# Reading an Interface, One Mutation at a Time

The target is a C2H2-type domain-containing protein (the sequence may be one domain of it): MKKVFCNLFGHHFSISKKVTQHIKEYKCIHCGKQVTTDVNGNLSTLTSELKDINATLEDIYQRRHRAEQQVA
The starting binder, an 83-residue minibinder: SSSDAGDPPEIRAAKAQAKATIPEVLRLADAHDAGKGSEAEYERAVHKLAKLKIKLTNPDGKLSDKEIDAAADFLLKDIFPDS

Structure prediction before any mutation:
Amino acid sequence: MKKVFCNLFGHHFSISKKVTQHIKEYKCIHCGKQVTTDVNGNLSTLTSELKDINATLEDIYQRRHRAEQQVA
Amino acid sequence: SSSDAGDPPEIRAAKAQAKATIPEVLRLADAHDAGKGSEAEYERAVHKLAKLKIKLTNPDGKLSDKEIDAAADFLLKDIFPDS
């Protein structure tokens, strides 16, 4: 039912996670399809491999951001 | 082939490389937090992981090596803003 709705009307993506300033994860509010941004704002299916990569990059971003805050 | 055909060989290879690279990145990050290790190795490993993300998000685009490298550099500015 929900999948048929998206085939007719398109997906409605909402942000589900902010990984970094340029990398976000989205989920369709109707069918639950998950996607992530890549270069130039393209959207790609959020596979388990991409989830693991995003989680790693988020961890590195937070480590770098935390260290910068502490330098002051 | 069907619409749900398996991954192309280069995508399968990129997935395998990502699985191997993630623990390498985390080990280098832990070492860096402890004041150990090579910053060049750390940044190189993160750059490699960023390139793998770009490959996995553009399987149909067949981006050139130059385009992949430029996109990875852009992502790294968000993570390594002073590098």

Every structure and every binding outcome here is computed from models, not measured, so take each as a prediction.

## Round 1: Glu39Leu and Ala71Gly

What happens when the binder's Glu39, on helix 2, becomes Leu and its Ala71, on helix 3, becomes Gly?

Result: The double mutant ranks better than the starting design and becomes the incumbent. Neither Glu39 nor Leu39 holds a lasting contact with the target. Ala71 rests against the target's Val39, which Gly71 only grazes. Elsewhere, the binder's Leu49 now reaches the target's Leu57. The contacts do not show which mutation matters.

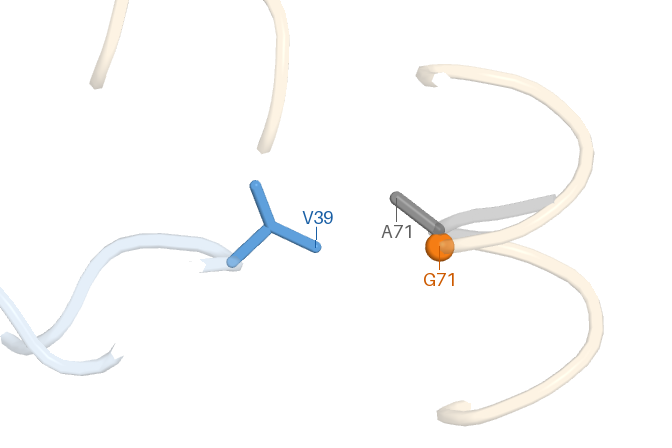
Ala71Gly beside the target's Val39, with the old side chain in gray, the new one in orange and target residues in blue. Throughout, dashed lines are the polar contacts of just the one model drawn; the text counts only contacts that most of the models share.

## Round 2: Leu49Tyr and Asp82Thr

Can helix 2 of the binder take Tyr at position 49, while Asp82 in the closing loop becomes Thr?

Result: The calculation strongly disfavors this pair, which ranks far worse, and the incumbent stays. Tyr49 still touches the target's Ile53, Thr56 and Leu57, as Leu49 does, and adds a hydrogen bond to Thr56. Thr82 removes a negative charge that sits near the target's Glu68. But the binder's Ile22 loses Asp52 and Ile53, and its Val25 loses Thr56. Perhaps the larger, more polar Tyr disturbs its nonpolar neighbors, though the pair is not separated.

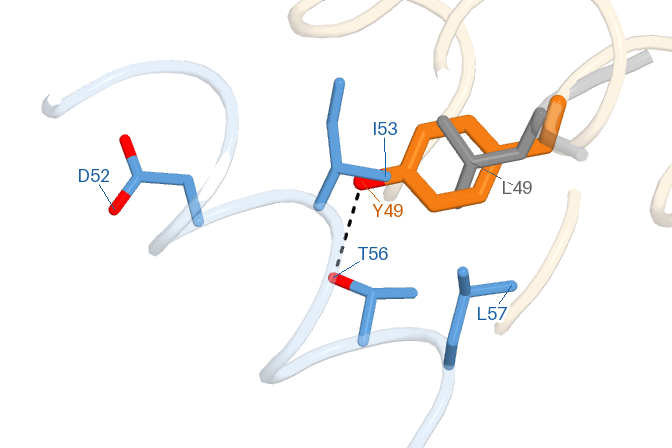
Leu49Tyr with the target's Asp52, Ile53, Thr56 and Leu57.

## Round 3: Leu49Trp and Leu52Tyr

What if two leucines on the binder's helix 2 become aromatic, as Trp49 and Tyr52?

Result: This version ranks worse, so it is set aside. Trp49 keeps Leu49's three target neighbors, Ile53, Thr56 and Leu57, while Tyr52 loses the slight touch Leu52 has on Ile53. The whole binder settles differently. Its Lys53 gains a salt bridge with the target's Asp52, but Lys15 leaves Glu49, Ala18 leaves Ile53 and Ile22 leaves Asp52. Added aromatic bulk may be hard to fit here; which residue is responsible stays open.

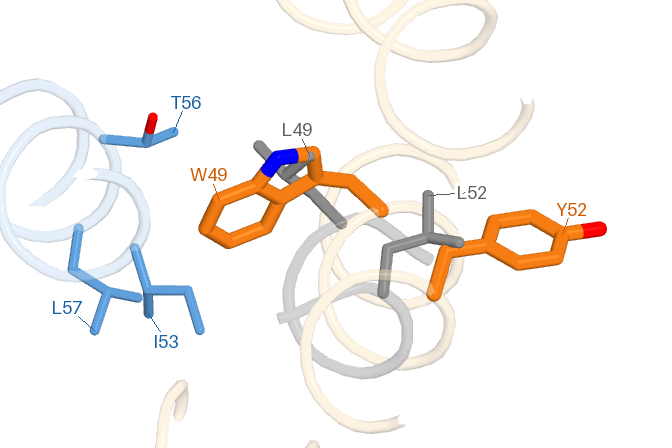
Leu49Trp and Leu52Tyr near the target's Ile53, Thr56 and Leu57, with the old binder laid onto the new pose.

## Round 4: Thr57Lys and Gly71Phe

How does the binder fare with Lys in place of Thr57 on helix 2 and Phe in place of Gly71 on helix 3?

Result: A large predicted loss; the incumbent is unchanged. Thr57 lies against the target's Asp38, Ser44 and Leu50, and its backbone hydrogen-bonds to Ser44. Lys57 keeps only Asp38. Phe71, by contrast, gains contact with the target's Val39 and Asn40. A long, charged side chain may suit the spot beside nonpolar Leu50 less well than small Thr, but Phe71 could also contribute to the loss.

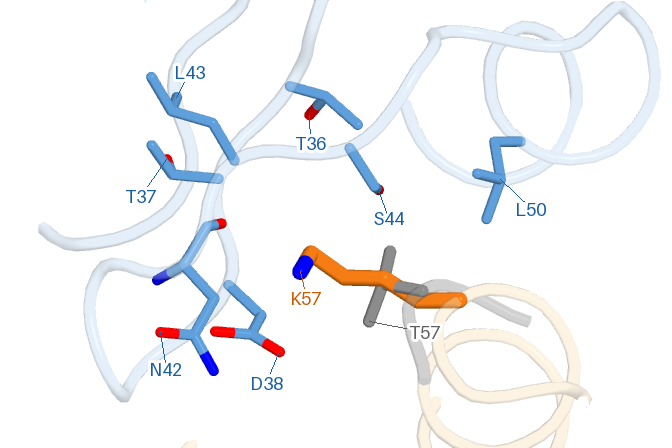
Thr57Lys with the target's Thr36, Thr37, Asp38, Asn42, Leu43, Ser44 and Leu50.

## Round 5: Ala29Gly

Does the binder need the small side chain of Ala29, on helix 1?

Result: Apparently not much, since Gly29 ranks level with the incumbent, which stays. Ala29 rests against the target's Arg63, and Gly29 merely brushes it. Meanwhile the binder's Ile79 picks up the target's Leu57. Ala's side chain is tiny, so its contact probably contributes little.

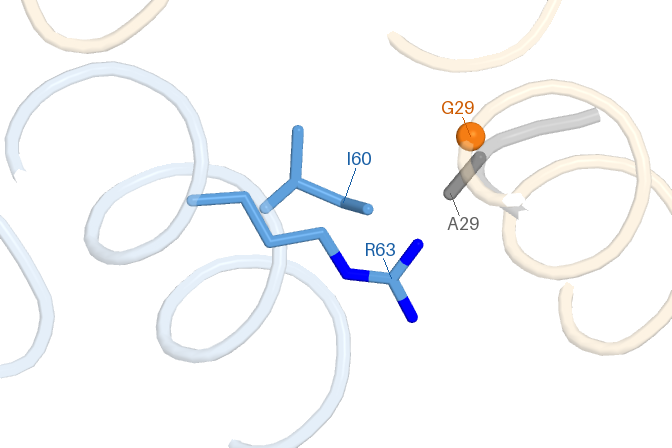
Ala29Gly with the target's Ile60 and Arg63.

## Round 6: Val25Ser and His32Asp

On helix 1, what follows from swapping nonpolar Val25 for Ser and His32 for acidic Asp?

Result: No clear change is predicted, and neither mutation is carried forward. Val25 sits against the target's Thr56 and Ile60, where Ser25 has only glancing contact. Asp32 forms a salt bridge with the target's Arg64, which His32 just skims. The new charge pairing may offset the weaker nonpolar contact, but the two effects are not tested apart.

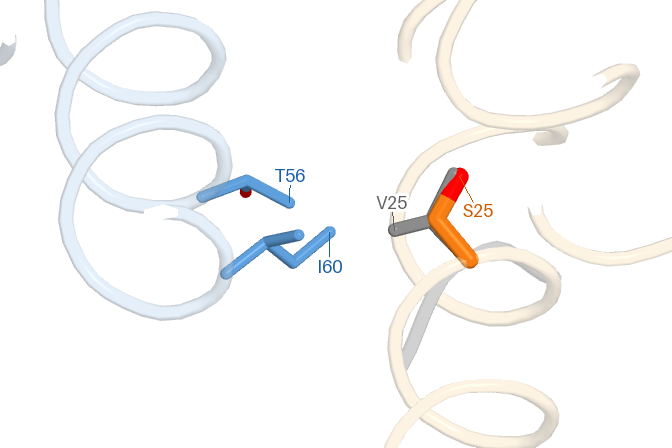
Val25Ser with the target's Thr56 and Ile60.

## Round 7: His32Phe and Lys53Arg

What if His32 on the binder's helix 1 becomes Phe, and Lys53 on helix 2 becomes Arg?

Result: The calculation favors this pair; it ranks better and becomes the incumbent. Phe32 touches the target's Arg64 as lightly as His32 does. Arg53 keeps every contact of Lys53: it lies against the target's Ile23 and Ile53 and hydrogen-bonds to Thr36, Asn54 and the backbone of Thr37. Elsewhere, Leu49 loses the target's Leu57 and Ile79 loses Thr20. These contacts do not explain the gain.

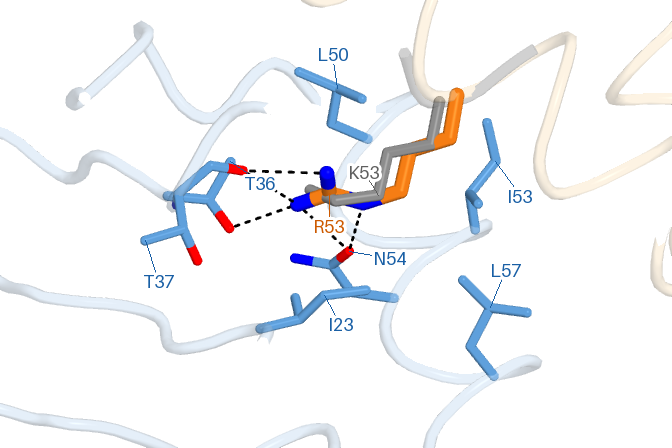
Lys53Arg with the target's Ile23, Thr36, Thr37, Leu50, Ile53, Asn54 and Leu57.

## Round 8: Ala29Trp and Ile54Leu

Is there room for Trp at binder position 29 on helix 1, with Ile54 on helix 2 changed to Leu?

Result: The pair ranks far worse, and the incumbent holds. Trp29 covers the target's Arg63 and Arg64, where Ala29 meets only Arg63. Leu54 keeps Ile54's contact with the target's Val39. Around them, the binder's Asp33 loses its salt bridge with Arg63, Val25 loses Thr56 and Tyr42 loses Ile60. Trp's bulk may push these neighbors out of place.

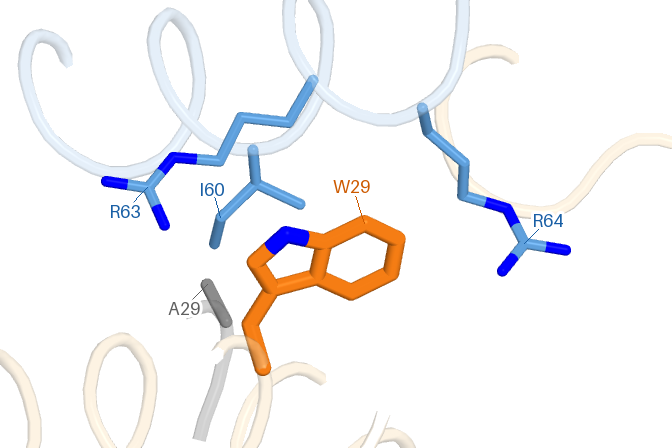
Ala29Trp with the target's Ile60, Arg63 and Arg64.

## Round 9: Phe74Leu and Asp82Tyr

Does it matter if the binder's Phe74, on helix 3, becomes Leu while Asp82, in the closing loop, becomes Tyr?

Result: The ranking hardly moves, and the incumbent remains. Phe74 rests against the target's His22; Leu74 has no lasting contact. Position 82 has none before or after. Nearby, the target's Arg64 gains contact with the binder's Phe32, a salt bridge with Asp33 and a hydrogen bond with Tyr42, which may make up for the loss at His22.

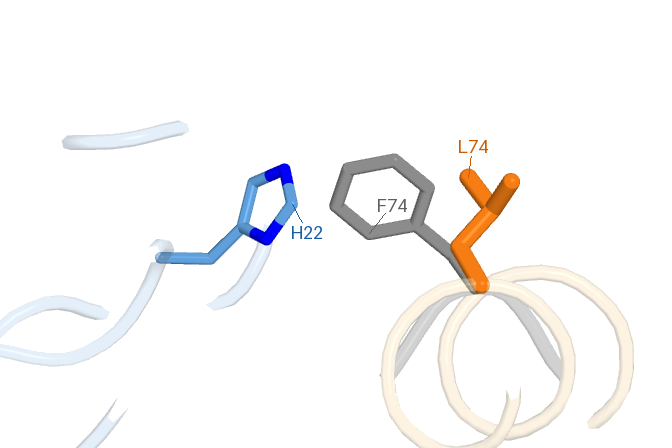
Phe74Leu with the target's His22.

## Round 10: Asp33Asn and Asp78Asn

Are the negative charges of the binder's Asp33, on helix 1, and Asp78, on helix 3, needed?

Result: Removing both leaves the ranking about where it was, with no change to the incumbent. Asp33 forms a salt bridge with the target's Arg63, while Asn33 only grazes it. Asp78 hydrogen-bonds to the target's Thr20 and the backbone of Gln21. Asn78 loses Thr20 but keeps the Gln21 backbone and adds a bond to the Gln21 side chain. Asn is neutral yet still polar, which may be enough here.

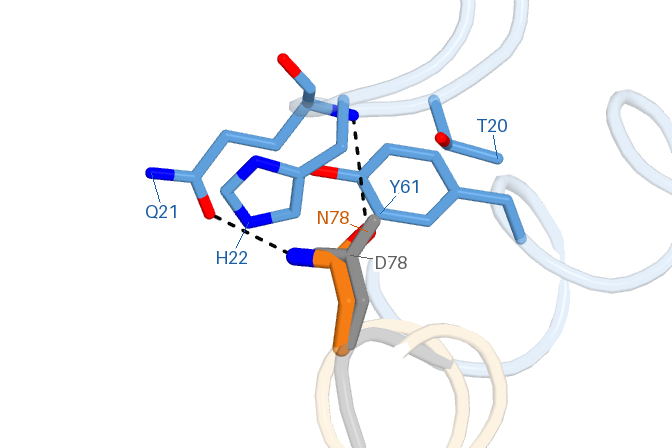
Asp78Asn with the target's Thr20, Gln21, His22 and Tyr61.

## Round 11: Leu39Glu and Arg53Trp

On the binder's helix 2, what comes of returning Glu to position 39 and placing Trp at position 53?

Result: A predicted loss, so the incumbent stays. Glu39 forms a salt bridge with the target's Arg64, which Leu39 only skims. Trp53 spreads over the target's Ile23, Thr37, Asp38, Val39, Ile53 and Leu57. It keeps the hydrogen bond to Asn54 but gives up those to Thr36 and the Thr37 backbone. Broad aromatic contact may not repay the lost polar bonds, though Glu39 could also play a part.

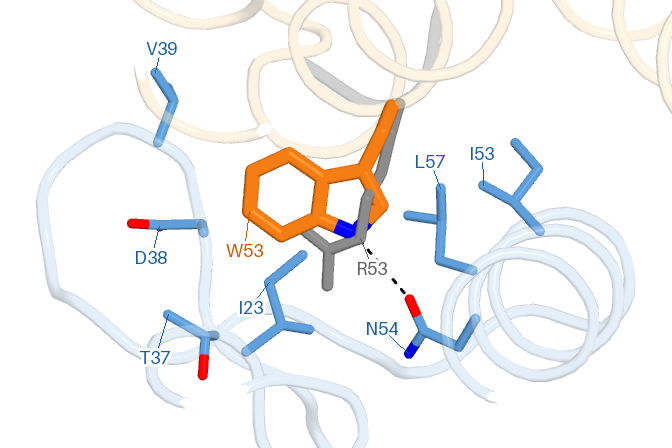
Arg53Trp with the target's Ile23, Thr37, Asp38, Val39, Ile53, Asn54 and Leu57.

## Round 12: Asp33Tyr and Leu49Met

Can the binder take Tyr at position 33 on helix 1 together with Met at position 49 on helix 2?

Result: It ranks worse than the incumbent and is dropped. Tyr33 rests against the target's Arg63 but cannot replace Asp33's salt bridge. Met49 keeps Leu49's contacts with the target's Ile53 and Thr56 and adds Leu57. The lost charge alone is a doubtful explanation, because Asn33 also lacks it and its pair ranks level in round 10. The contacts leave the cause open.

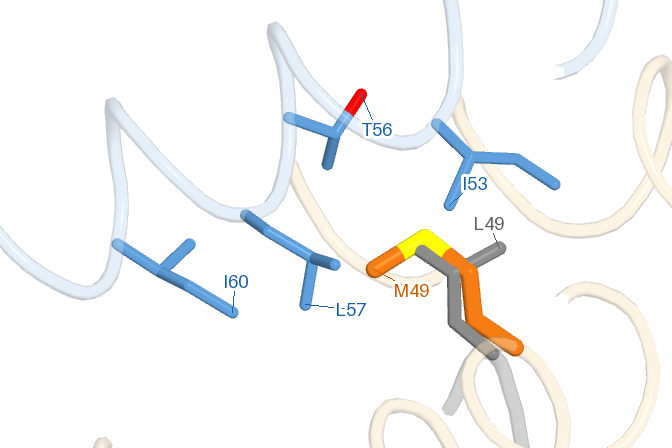
Leu49Met with the target's Ile53, Thr56, Leu57 and Ile60.

## Round 13: Tyr42Trp and Arg53Trp

What does Trp do at two helix 2 positions of the binder, 42 and 53?

Result: The calculation disfavors the double Trp, and the incumbent is kept. Trp42 holds Tyr42's contact with the target's Ile60 and adds Arg63 and Arg64. Trp53 again touches more of the target while losing the hydrogen bonds to Thr36 and the Thr37 backbone. As in round 11, those missing polar bonds may count, but Trp42 is not tested alone.

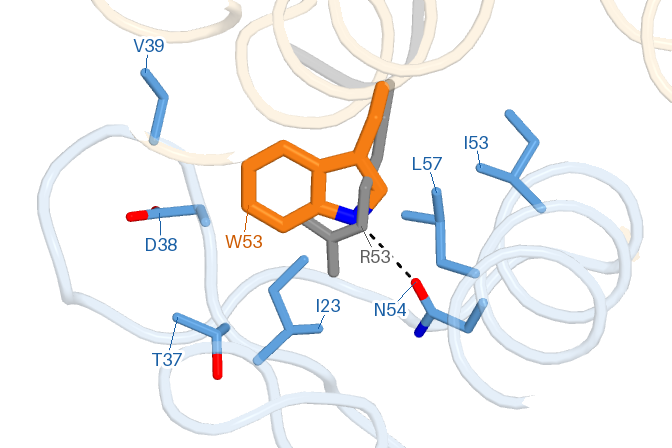
Arg53Trp, here alongside Tyr42Trp, with the target's Ile23, Thr37, Asp38, Val39, Ile53, Asn54 and Leu57.

## Round 14: Ala50Leu

What can a larger nonpolar side chain do at binder position 50, on helix 2?

Result: Leu50 brings a predicted gain and joins the incumbent. Ala50 has no lasting target contact, whereas the binder's Leu50 lies against the target's Leu57. Its neighbor Leu49 reaches Leu57 too. Nonpolar meeting nonpolar is a likely reason, and here a single mutation accounts for the change.

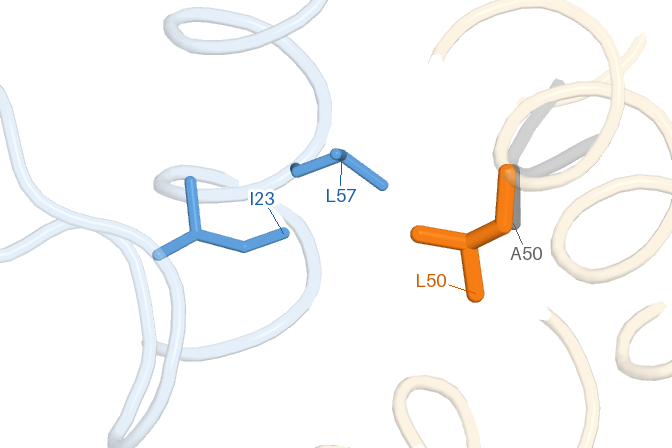
Ala50Leu with the target's Ile23 and Leu57.

## Round 15: Asp4Phe and Leu26Ser

How does the binder respond to Phe for Asp4, in its opening loop, and Ser for Leu26, on helix 1?

Result: The two versions rank about equally, so the incumbent stays. Asp4 sits near the target's Glu49, a like charge, and Phe4 ends that without making a steady contact of its own. Leu26 rests against the target's Thr56, while Ser26 scarcely meets it. Relief from repulsion may balance the weaker contact, though the pair cannot show this.

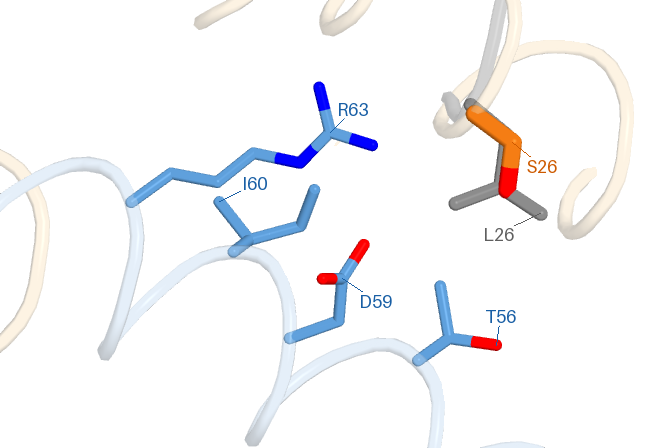
Leu26Ser with the target's Thr56, Asp59, Ile60 and Arg63.

## Round 16: Leu63Thr

Does the binder's Leu63, in a loop, matter to the interface?

Result: Thr63 makes no real difference to the ranking, and the incumbent stands. Leu63 only skims the target's Val39, and Thr63 loses even that. The backbone of the binder's Thr57 gains a hydrogen bond to the target's Ser44. With so slight a contact at the outset, there is probably little to lose.

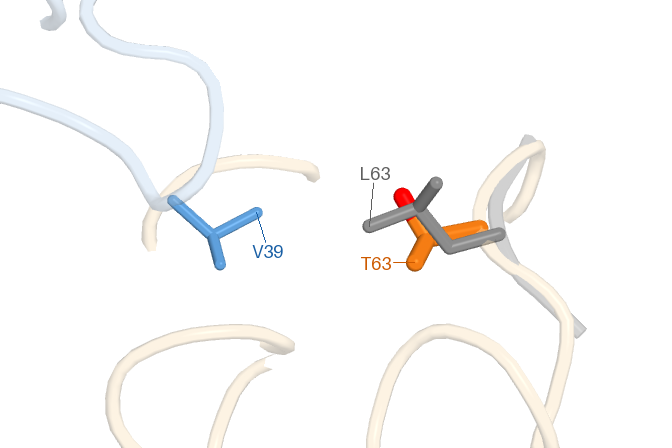
Leu63Thr with the target's Val39.

## The final design

The best design is the incumbent from round 14, carrying Phe32, Leu39, Leu50, Arg53 and Gly71: SSSDAGDPPEIRAAKAQAKATIPEVLRLADAFDAGKGSLAEYERAVHKLLKLRIKLTNPDGKLSDKEIDAGADFLLKDIFPDS

It ranks far better than the starting binder, and its modelled interface is a confident one.

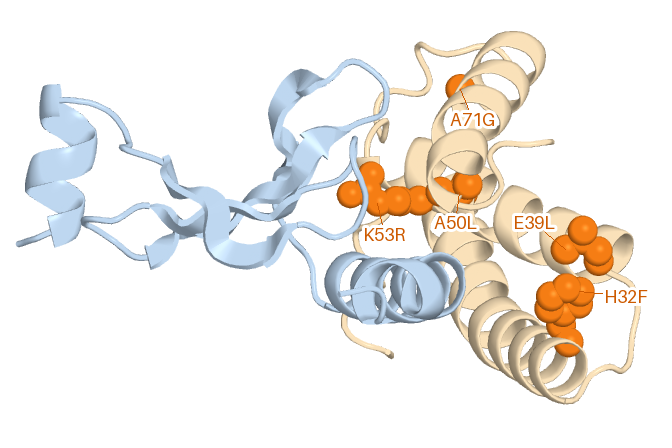
The whole final complex, with the target in pale blue, the binder in pale orange and the side chains that differ from the start as orange spheres.

## What this target wants from a binder

The predictions favor a nonpolar center on the binder's helix 2. Leu50, against the target's Leu57, has the clearest support because it is tested alone. Leu49 is the best choice seen at its position: Tyr, Trp and Met all appear in pairs that rank worse, though none is isolated. At position 53, a long, positively charged side chain that also hydrogen-bonds looks best. Arg arrives in a favored pair, and Trp appears in two disfavored ones. Small Thr57 suits its site, while Lys57 belongs to a pair that ranks far worse.

On helix 1, keep position 29 small: Ala and Gly rank level, and Trp comes with a large predicted loss in its pair. Asp30 and Asp33 both pair with the target's Arg63, but Asn33 seems tolerated. Val25 and Leu26 make nonpolar contacts, yet Ser at either site ranks level within its pair. On helix 3, position 78 wants a polar side chain, either Asp or Asn.

Above all, avoid judging a mutation by its new contacts alone. Several disfavored rounds add contacts at the mutated site while neighbors lose theirs.